# Reading the binding surface of ZapB

How do you cover a greasy patch when it is fringed with charges? That was the problem posed by the cell division protein ZapB from Rhodospirillales. Two helical stretches presented leucines, valines and alanines, with arginines, lysines and acidic residues close by. A binder had to bury the hydrocarbon without stranding its charged neighbours.

Here is the target sequence: MDRAFERLEGALSRLEKAVQVRGTTAAAGDGGDTAALRAENARLQTVTEEVKGRLDGAIGRLEKVLEG

And here is the starting design, a 90-residue helical minibinder: SEEEEILSKLSKAANKHGGEISDKAAEAIISVGINIIEHIENLPPKKAKSFSDAVDILEKLAKKAKSKKAKKELLKHLKRLKKIIDILSN

Modelled complex:
Amino acid sequence: MDRAFERLEGALSRLEKAVQVRGTTAAAGDGGDTAALRAENARLQTVTEEVKGRLDGAIGRLEKVLEG
Amino acid sequence: SEEEEILSKLSKAANKHGGEISDKAAEAIISVGINIIEHIENLPPKKAKSFSDAVDILEKLAKKAKSKKAKKELLKHLKRLKKIIDILSN
Repeated sequence: MDRAFERLEGALSRLEKAVQVRGTTAAAGDGGDTAALRAENARLQTVTEEVKGRLDGAIGRLEKVLEG
Repeated sequence: SEEEEILSKLSKAANKHGGEISDKAAEAIISVGINIIEHIENLPPKKAKSFSDAVDILEKLAKKAKSKKAKKELLKHLKRLKKIIDILSN
């Protein structure tokens, strides 16, 4: 339980800081147009899909626990 | 959309459960919250609003926590997340 709250606190703090800092990193397009930047943008899009999958899994686990 | 499916799944789970939730369920709520945060970090700020209802559902479940400590801490963190979503949505 305490470790779970520490993780949640860390995630919230990170998100709060990102909201306060207006300039989110614009890695794609910053400094010019290169194959490395395009590959990095593709990896970021892949991360987005993985996070969607993890969220669905977390909700499924919550459902199972609530069912008993 | 995927966001609507996530909300529907979460809402169905919450509506089927009417009793107190265990510490194990509270940990699962924390896990859902962390993954919502990570999702929001990877979305345009205006799309964060789609998770406001999901956080409301988590808060309703958290109010049913058996442990007073888990309830207090969980609600505190969820309210912080809700405030961030409101800021991002404006």

Every structure and binding verdict I describe was computed, and none was measured. A script made substitutions in the binder, and each variant was compared with the incumbent, the best design up to then.

## Helix 1 and the surface around target K52

We began with I6L and H39Y, and my guess, from the prediction, is that they strengthened binding. In helix 1, L6 kept the isoleucine's contacts with target L55 and I59 and added D56. In helix 2, Y39 touched target V51 and L55, as the histidine had, and also reached K52. Broader coverage plausibly helped, though I couldn't divide the credit. This variant became the incumbent.

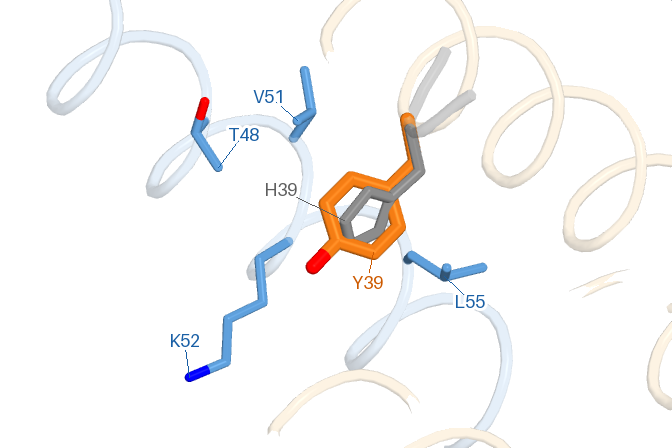
H39Y beside target T48, V51, K52 and L55, with the old side chain gray, the new one orange and target residues blue. Throughout, dashed lines are the polar contacts of just the one model drawn; the text goes by what most predictions agree on, which may be fewer bonds.

Next came K9R with Y39L: predicted binding held steady. In helix 1, R9 kept the lysine's salt bridge to target D56 and added one to E63, while L39 traded target L55 for T48. Binder L6, A13 and N35 each lost a contact, perhaps offsetting the new bridge. The incumbent stayed.

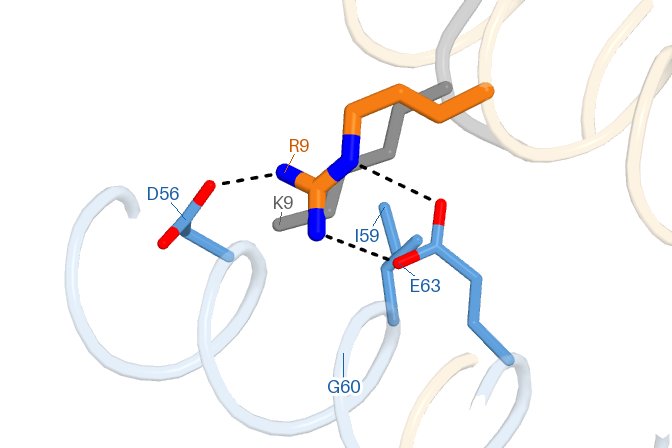
K9R with target D56, I59, G60 and E63.

If I had to sum up the forecast for E2Y and S8N in a word, it'd be neutral. E2, at the start of helix 1, had paired with target K52 but sat near the like charge of E49. Y2 instead hydrogen-bonded to target D56 and the backbone of K52, while binder K9 lost its bridge to D56. Position 8 had no lasting target contact either way. Neither substitution was kept.

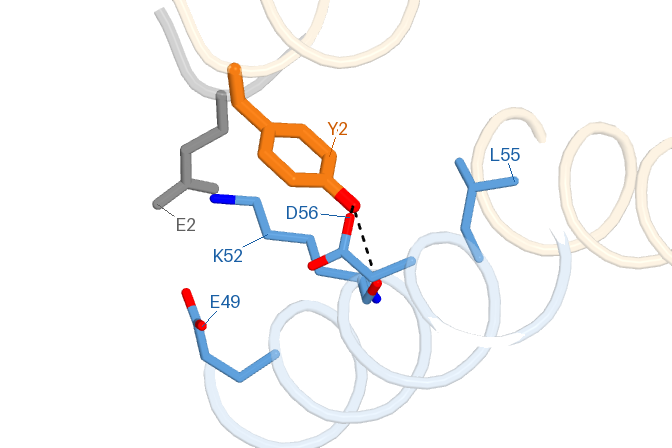
E2Y among target E49, K52, L55 and D56.

## Along helix 2

For I37Y with E41G, my reading of the model is that binding weakened sharply. I37 had nestled against target A11, L12 and L15, and the tyrosine lost L12. Glycine erased E41's salt bridge to target R14 and its backbone hydrogen bond to R22. A bulky ring may have fitted poorly, and glycine tends to destabilize helices, so either could have hurt.

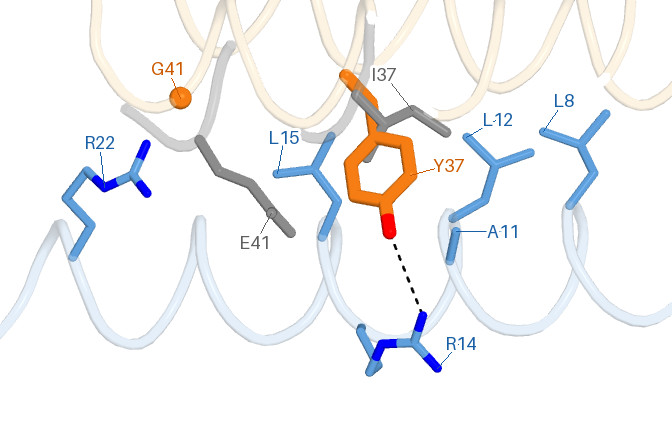
I37Y and E41G facing target A11, L12, R14, L15 and R22.

D23N with N42M left computed binding about where it was. At one end of helix 2, N23 touched target M1 just as the aspartate had. At the other, M42 kept target V47 but let go of V51. The extra hydrocarbon found no new partner, and the incumbent stood.

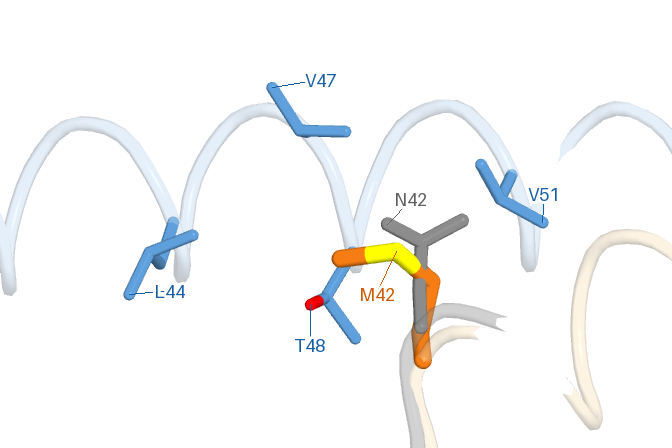
N42M near target L44, V47, T48 and V51.

In a word, the prediction for A28K, V32F, I36L and L74W was worse. V32 had sat against target A58, I59 and L62, and A28 against L62. F32 shifted toward target L55 and K28 toward V65, so both abandoned L62. L36 still met target L55, and W74, in helix 4, still met F5. I suspected that the larger side chains disturbed a close fit, since binder L6 and L10 lost hydrophobic contacts too.

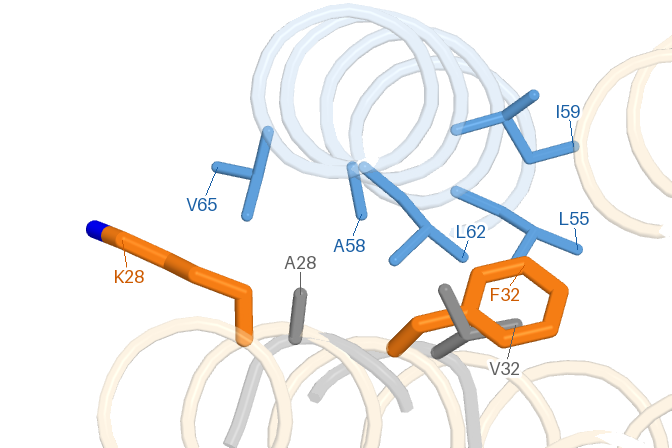
V32F and A28K alongside target L55, A58, I59, L62 and V65.

Then came A26V with Y39L, which I'd expect, on the calculation, to have strengthened binding. V26 offered more hydrocarbon to target M1, the alanine's old partner. L39 again touched target T48, V51 and K52, giving up L55, and binder E3 gained a salt bridge to K52. Because Y39L had also appeared in a neutral variant, valine was a tempting explanation, but it was never tested alone. Both were carried forward in the new incumbent.

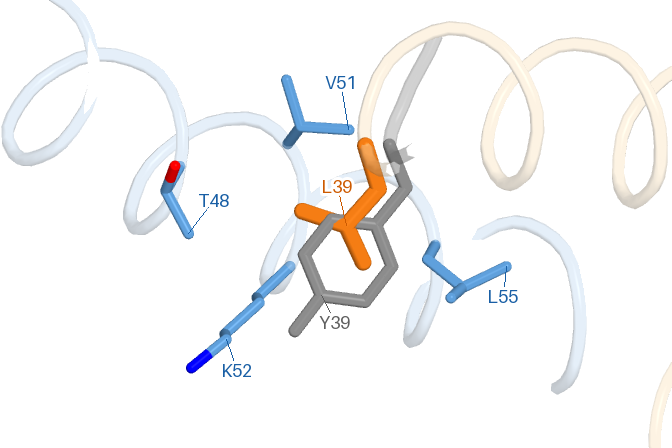
Y39L against target T48, V51, K52 and L55.

## The target's N-terminus and the flanking helices

With K9Q, I40L, E73R and L74A, modelled binding deteriorated. Q9 still touched target I59 but could not keep the salt bridge to D56, and binder E3 and K16 lost bridges too. L40 stayed on target L15. In helix 4, R73 gained a bridge to target D2, and both it and A74 remained beside F5. Lost charge pairs or thinner cover for that ring could have been responsible.

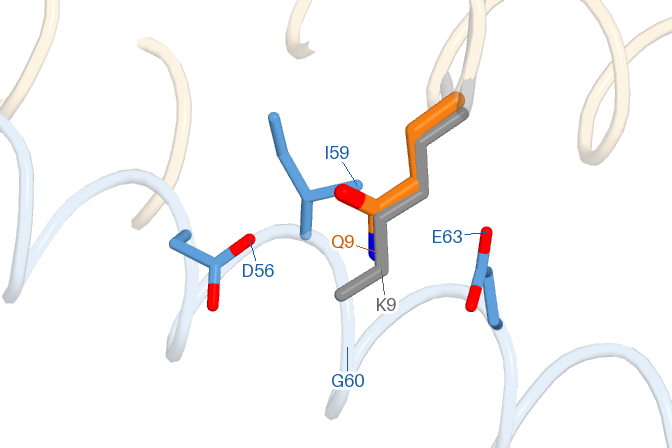
K9Q beside target D56, I59, G60 and E63.

My one-word summary of the prediction for E27R and L74P would be worse. E27, in helix 2, had hydrogen-bonded to the backbone of target M1, whereas arginine only grazed M1 and A4. Binder S31 also lost its hydrogen bond to target R61. P74 still touched target F5, but proline lacks the backbone hydrogen that a helix uses, so it may have strained helix 4.

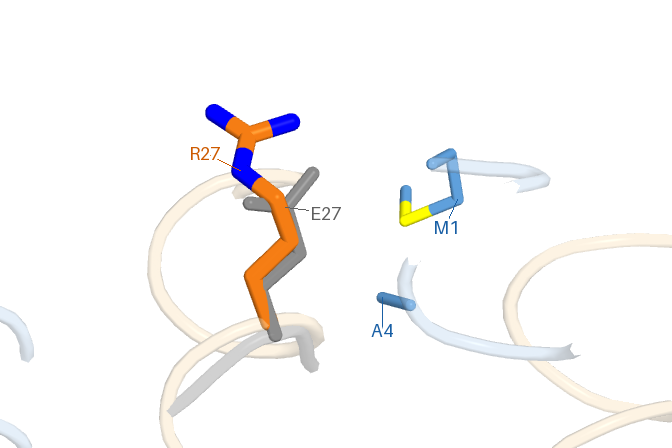
E27R near target M1 and A4.

My guess from the model is that E2Y, H17Q, I37A and A70Y together strengthened binding. Y2 again replaced the pairing with target K52 by hydrogen bonds to its backbone and to D56, and now touched L55 as well. In helix 4, A70 had merely brushed target F5, while Y70 lay against both M1 and F5. Loop residue Q17 stayed beside target L66 without the histidine's hydrogen bond, and A37 largely withdrew from target A11, L12 and L15.

Since E2Y had earlier been part of a neutral variant, the new aromatic cover from Y70 was an appealing explanation, though unproven. All four substitutions entered the incumbent.

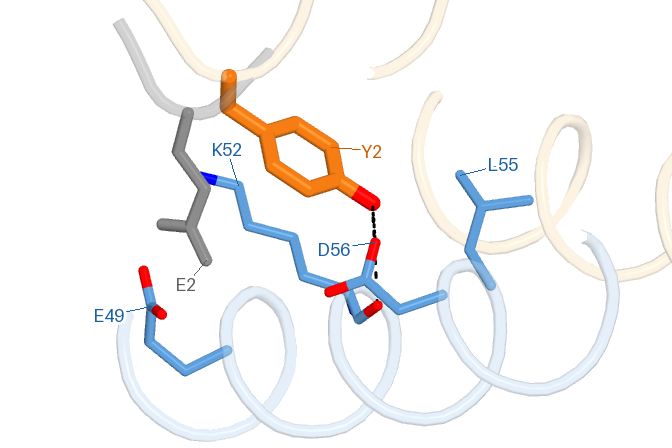
E2Y with target E49, K52, L55 and D56.

## Helix 2 between the target's helices

For I34V, A37Y, L74A and L81F, computed binding fell far below the incumbent's. V34 kept target R7 and L8 but lost A11. Y37 reached target A11 and L15 and hydrogen-bonded to R14, while binder E41 lost close contact with R14 and L15. In helix 4, A74 and F81 retained target F5 and L12, respectively. Tyrosine at 37 had now accompanied two large setbacks, which suggested crowding without isolating it.

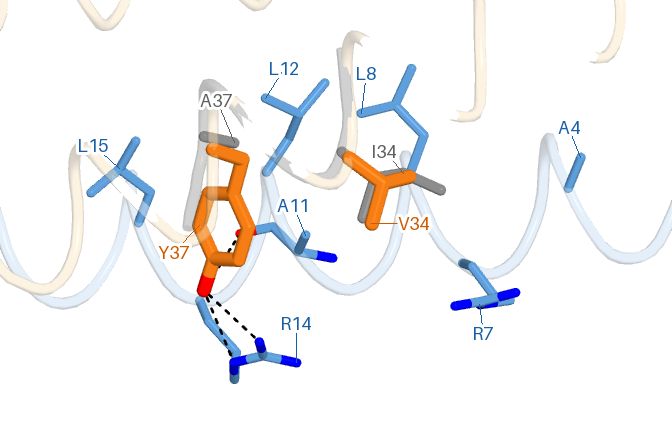
I34V and A37Y facing target R7, L8, A11, R14 and L15.

The word for K9R with V32I, as predicted, was neutral. K9 had lost its salt bridge in this incumbent, and R9 made bridges to target D56 and E63, but binder Y2 lost its hold on D56. I32 kept target A58, I59 and L62 and added L55. Slight growth at 32 seemed tolerable, but the incumbent stayed.

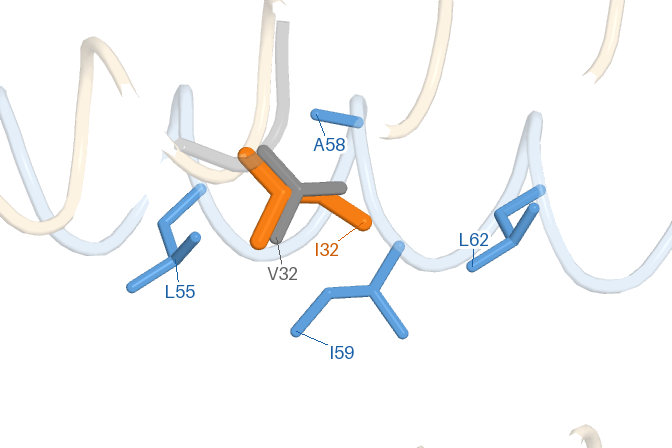
V32I against target L55, A58, I59 and L62.

Going by the model, I'd say Y2G with V32E weakened binding severely. Glycine gave up all of the tyrosine's contacts with target K52, L55 and D56. E32 kept only target A58, losing I59 and L62. Putting a carboxylate against hydrocarbon means shedding water with no countercharge in return, a likely cost on top of the missing ring.

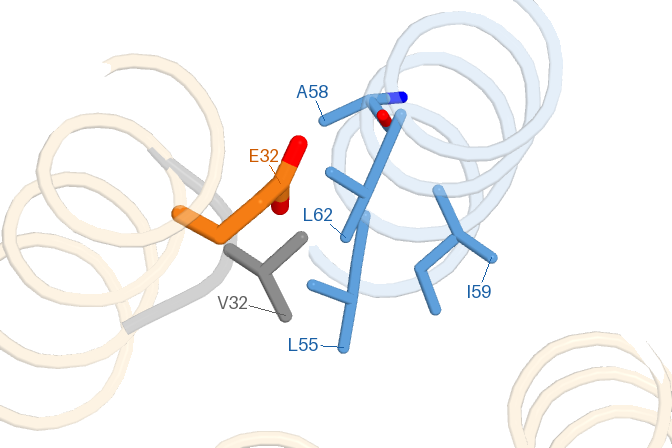
V32E beside target L55, A58, I59 and L62.

With N35Y, A37I, I40M and E41W, predicted binding declined. Y35 added target A58 but lost the asparagine's hydrogen bond to R54. I37 restored contact with target A11, L12 and L15, while M40 loosened from L15. W41 reached target A18 but gave up the salt bridge to R14, and binder E38 lost its bridge to R54. The added bulk apparently did not repay those polar losses.

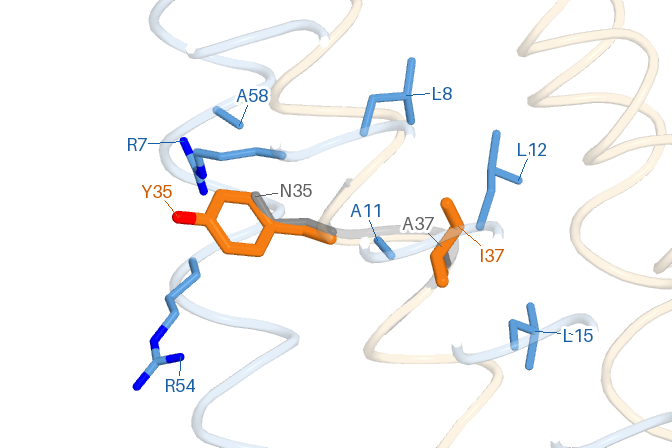
N35Y and A37I with target A11, L12, L15, R54 and A58.

## The charged edges

Asked for one word on S31E and H77K, I'd give the computed verdict: neutral. In helix 2, E31 turned the serine's hydrogen bond to target R61 into a salt bridge. In helix 4, K77 kept the histidine's contacts with target F5, L8 and L12 and paired with E9. Salt bridges near water often gain little, which might explain why the incumbent stood.

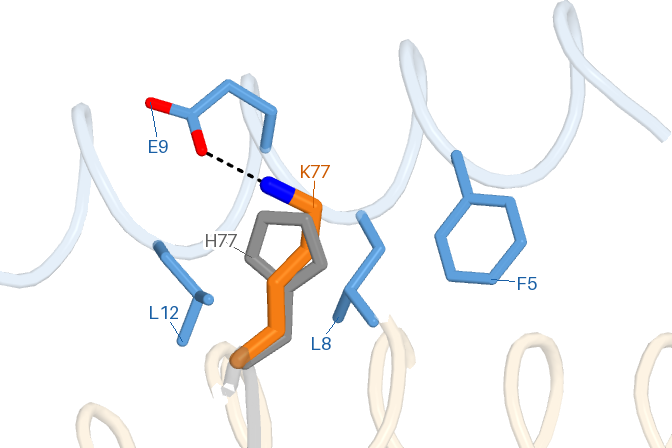
H77K near target F5, L8, E9 and L12.

My guess for N35S, E38D, E73R and H77D, following the prediction, is that they weakened binding. S35 lost the hydrogen bond to target R54, although D38 preserved the bridges to R14 and R54. R73 paired with target D2 and E9. D77, however, lost target F5 and put a negative charge beside E9, while binder R80 lost its own bridge to E9. Repulsion plausibly contributed, and the variant was dropped.

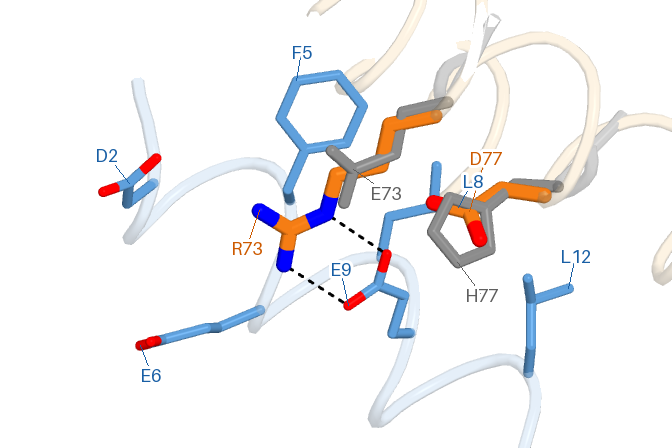
H77D and E73R around target D2, F5, L8, E9 and L12.

## The whole interface

The best design overall carried E2Y, I6L, H17Q, A26V, I37A, H39L and A70Y. It was predicted to bind far better than the start, with a confidently modelled interface.

Here is its sequence: SYEEELLSKLSKAANKQGGEISDKAVEAIISVGINIAELIENLPPKKAKSFSDAVDILEKLAKKAKSKKYKKELLKHLKRLKKIIDILSN

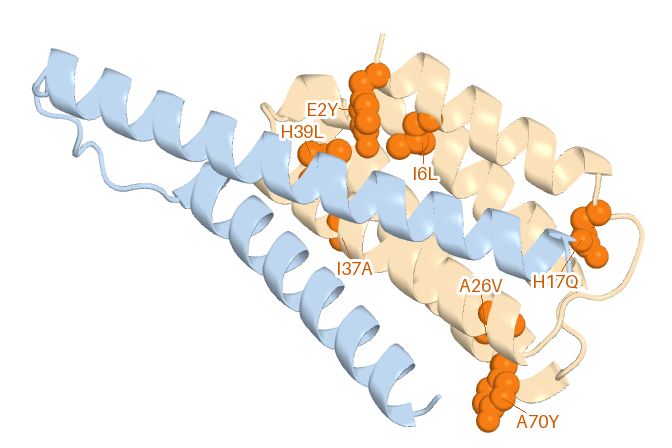
The final complex, with the target pale blue, the binder pale orange and side chains that differ from the start as orange spheres.

So what did this target want? Remembering that substitutions always travelled in groups, I'd say the predictions favored a closely fitted hydrophobic core. Binder L6, L10, I29, V32 and I36 covered target L55, I59 and L62, with L39 beside V51. Binder I30, I34, I40, L81 and I84 covered the stretch from target A4 to L15. Position 32 suited valine or isoleucine, and alanine sufficed at 37.

Around that core, the favored design placed Y2 beside target K52 and D56, and V26, Y70 and L74 around target M1 and F5. It kept polar partners for the charges: binder S31 for R61, N35 and E38 for R54, E38 and E41 for R14, and R80 for E9 and E16. Adding further salt bridges brought no clear predicted gain.

The predictions disfavored variants with a charge or a ring at 32, tyrosine at 37, an acid at 77, or replacements for N35, E41 or L74. They favored covering the hydrocarbon with side chains that fit, while leaving the neighbouring charges their partners.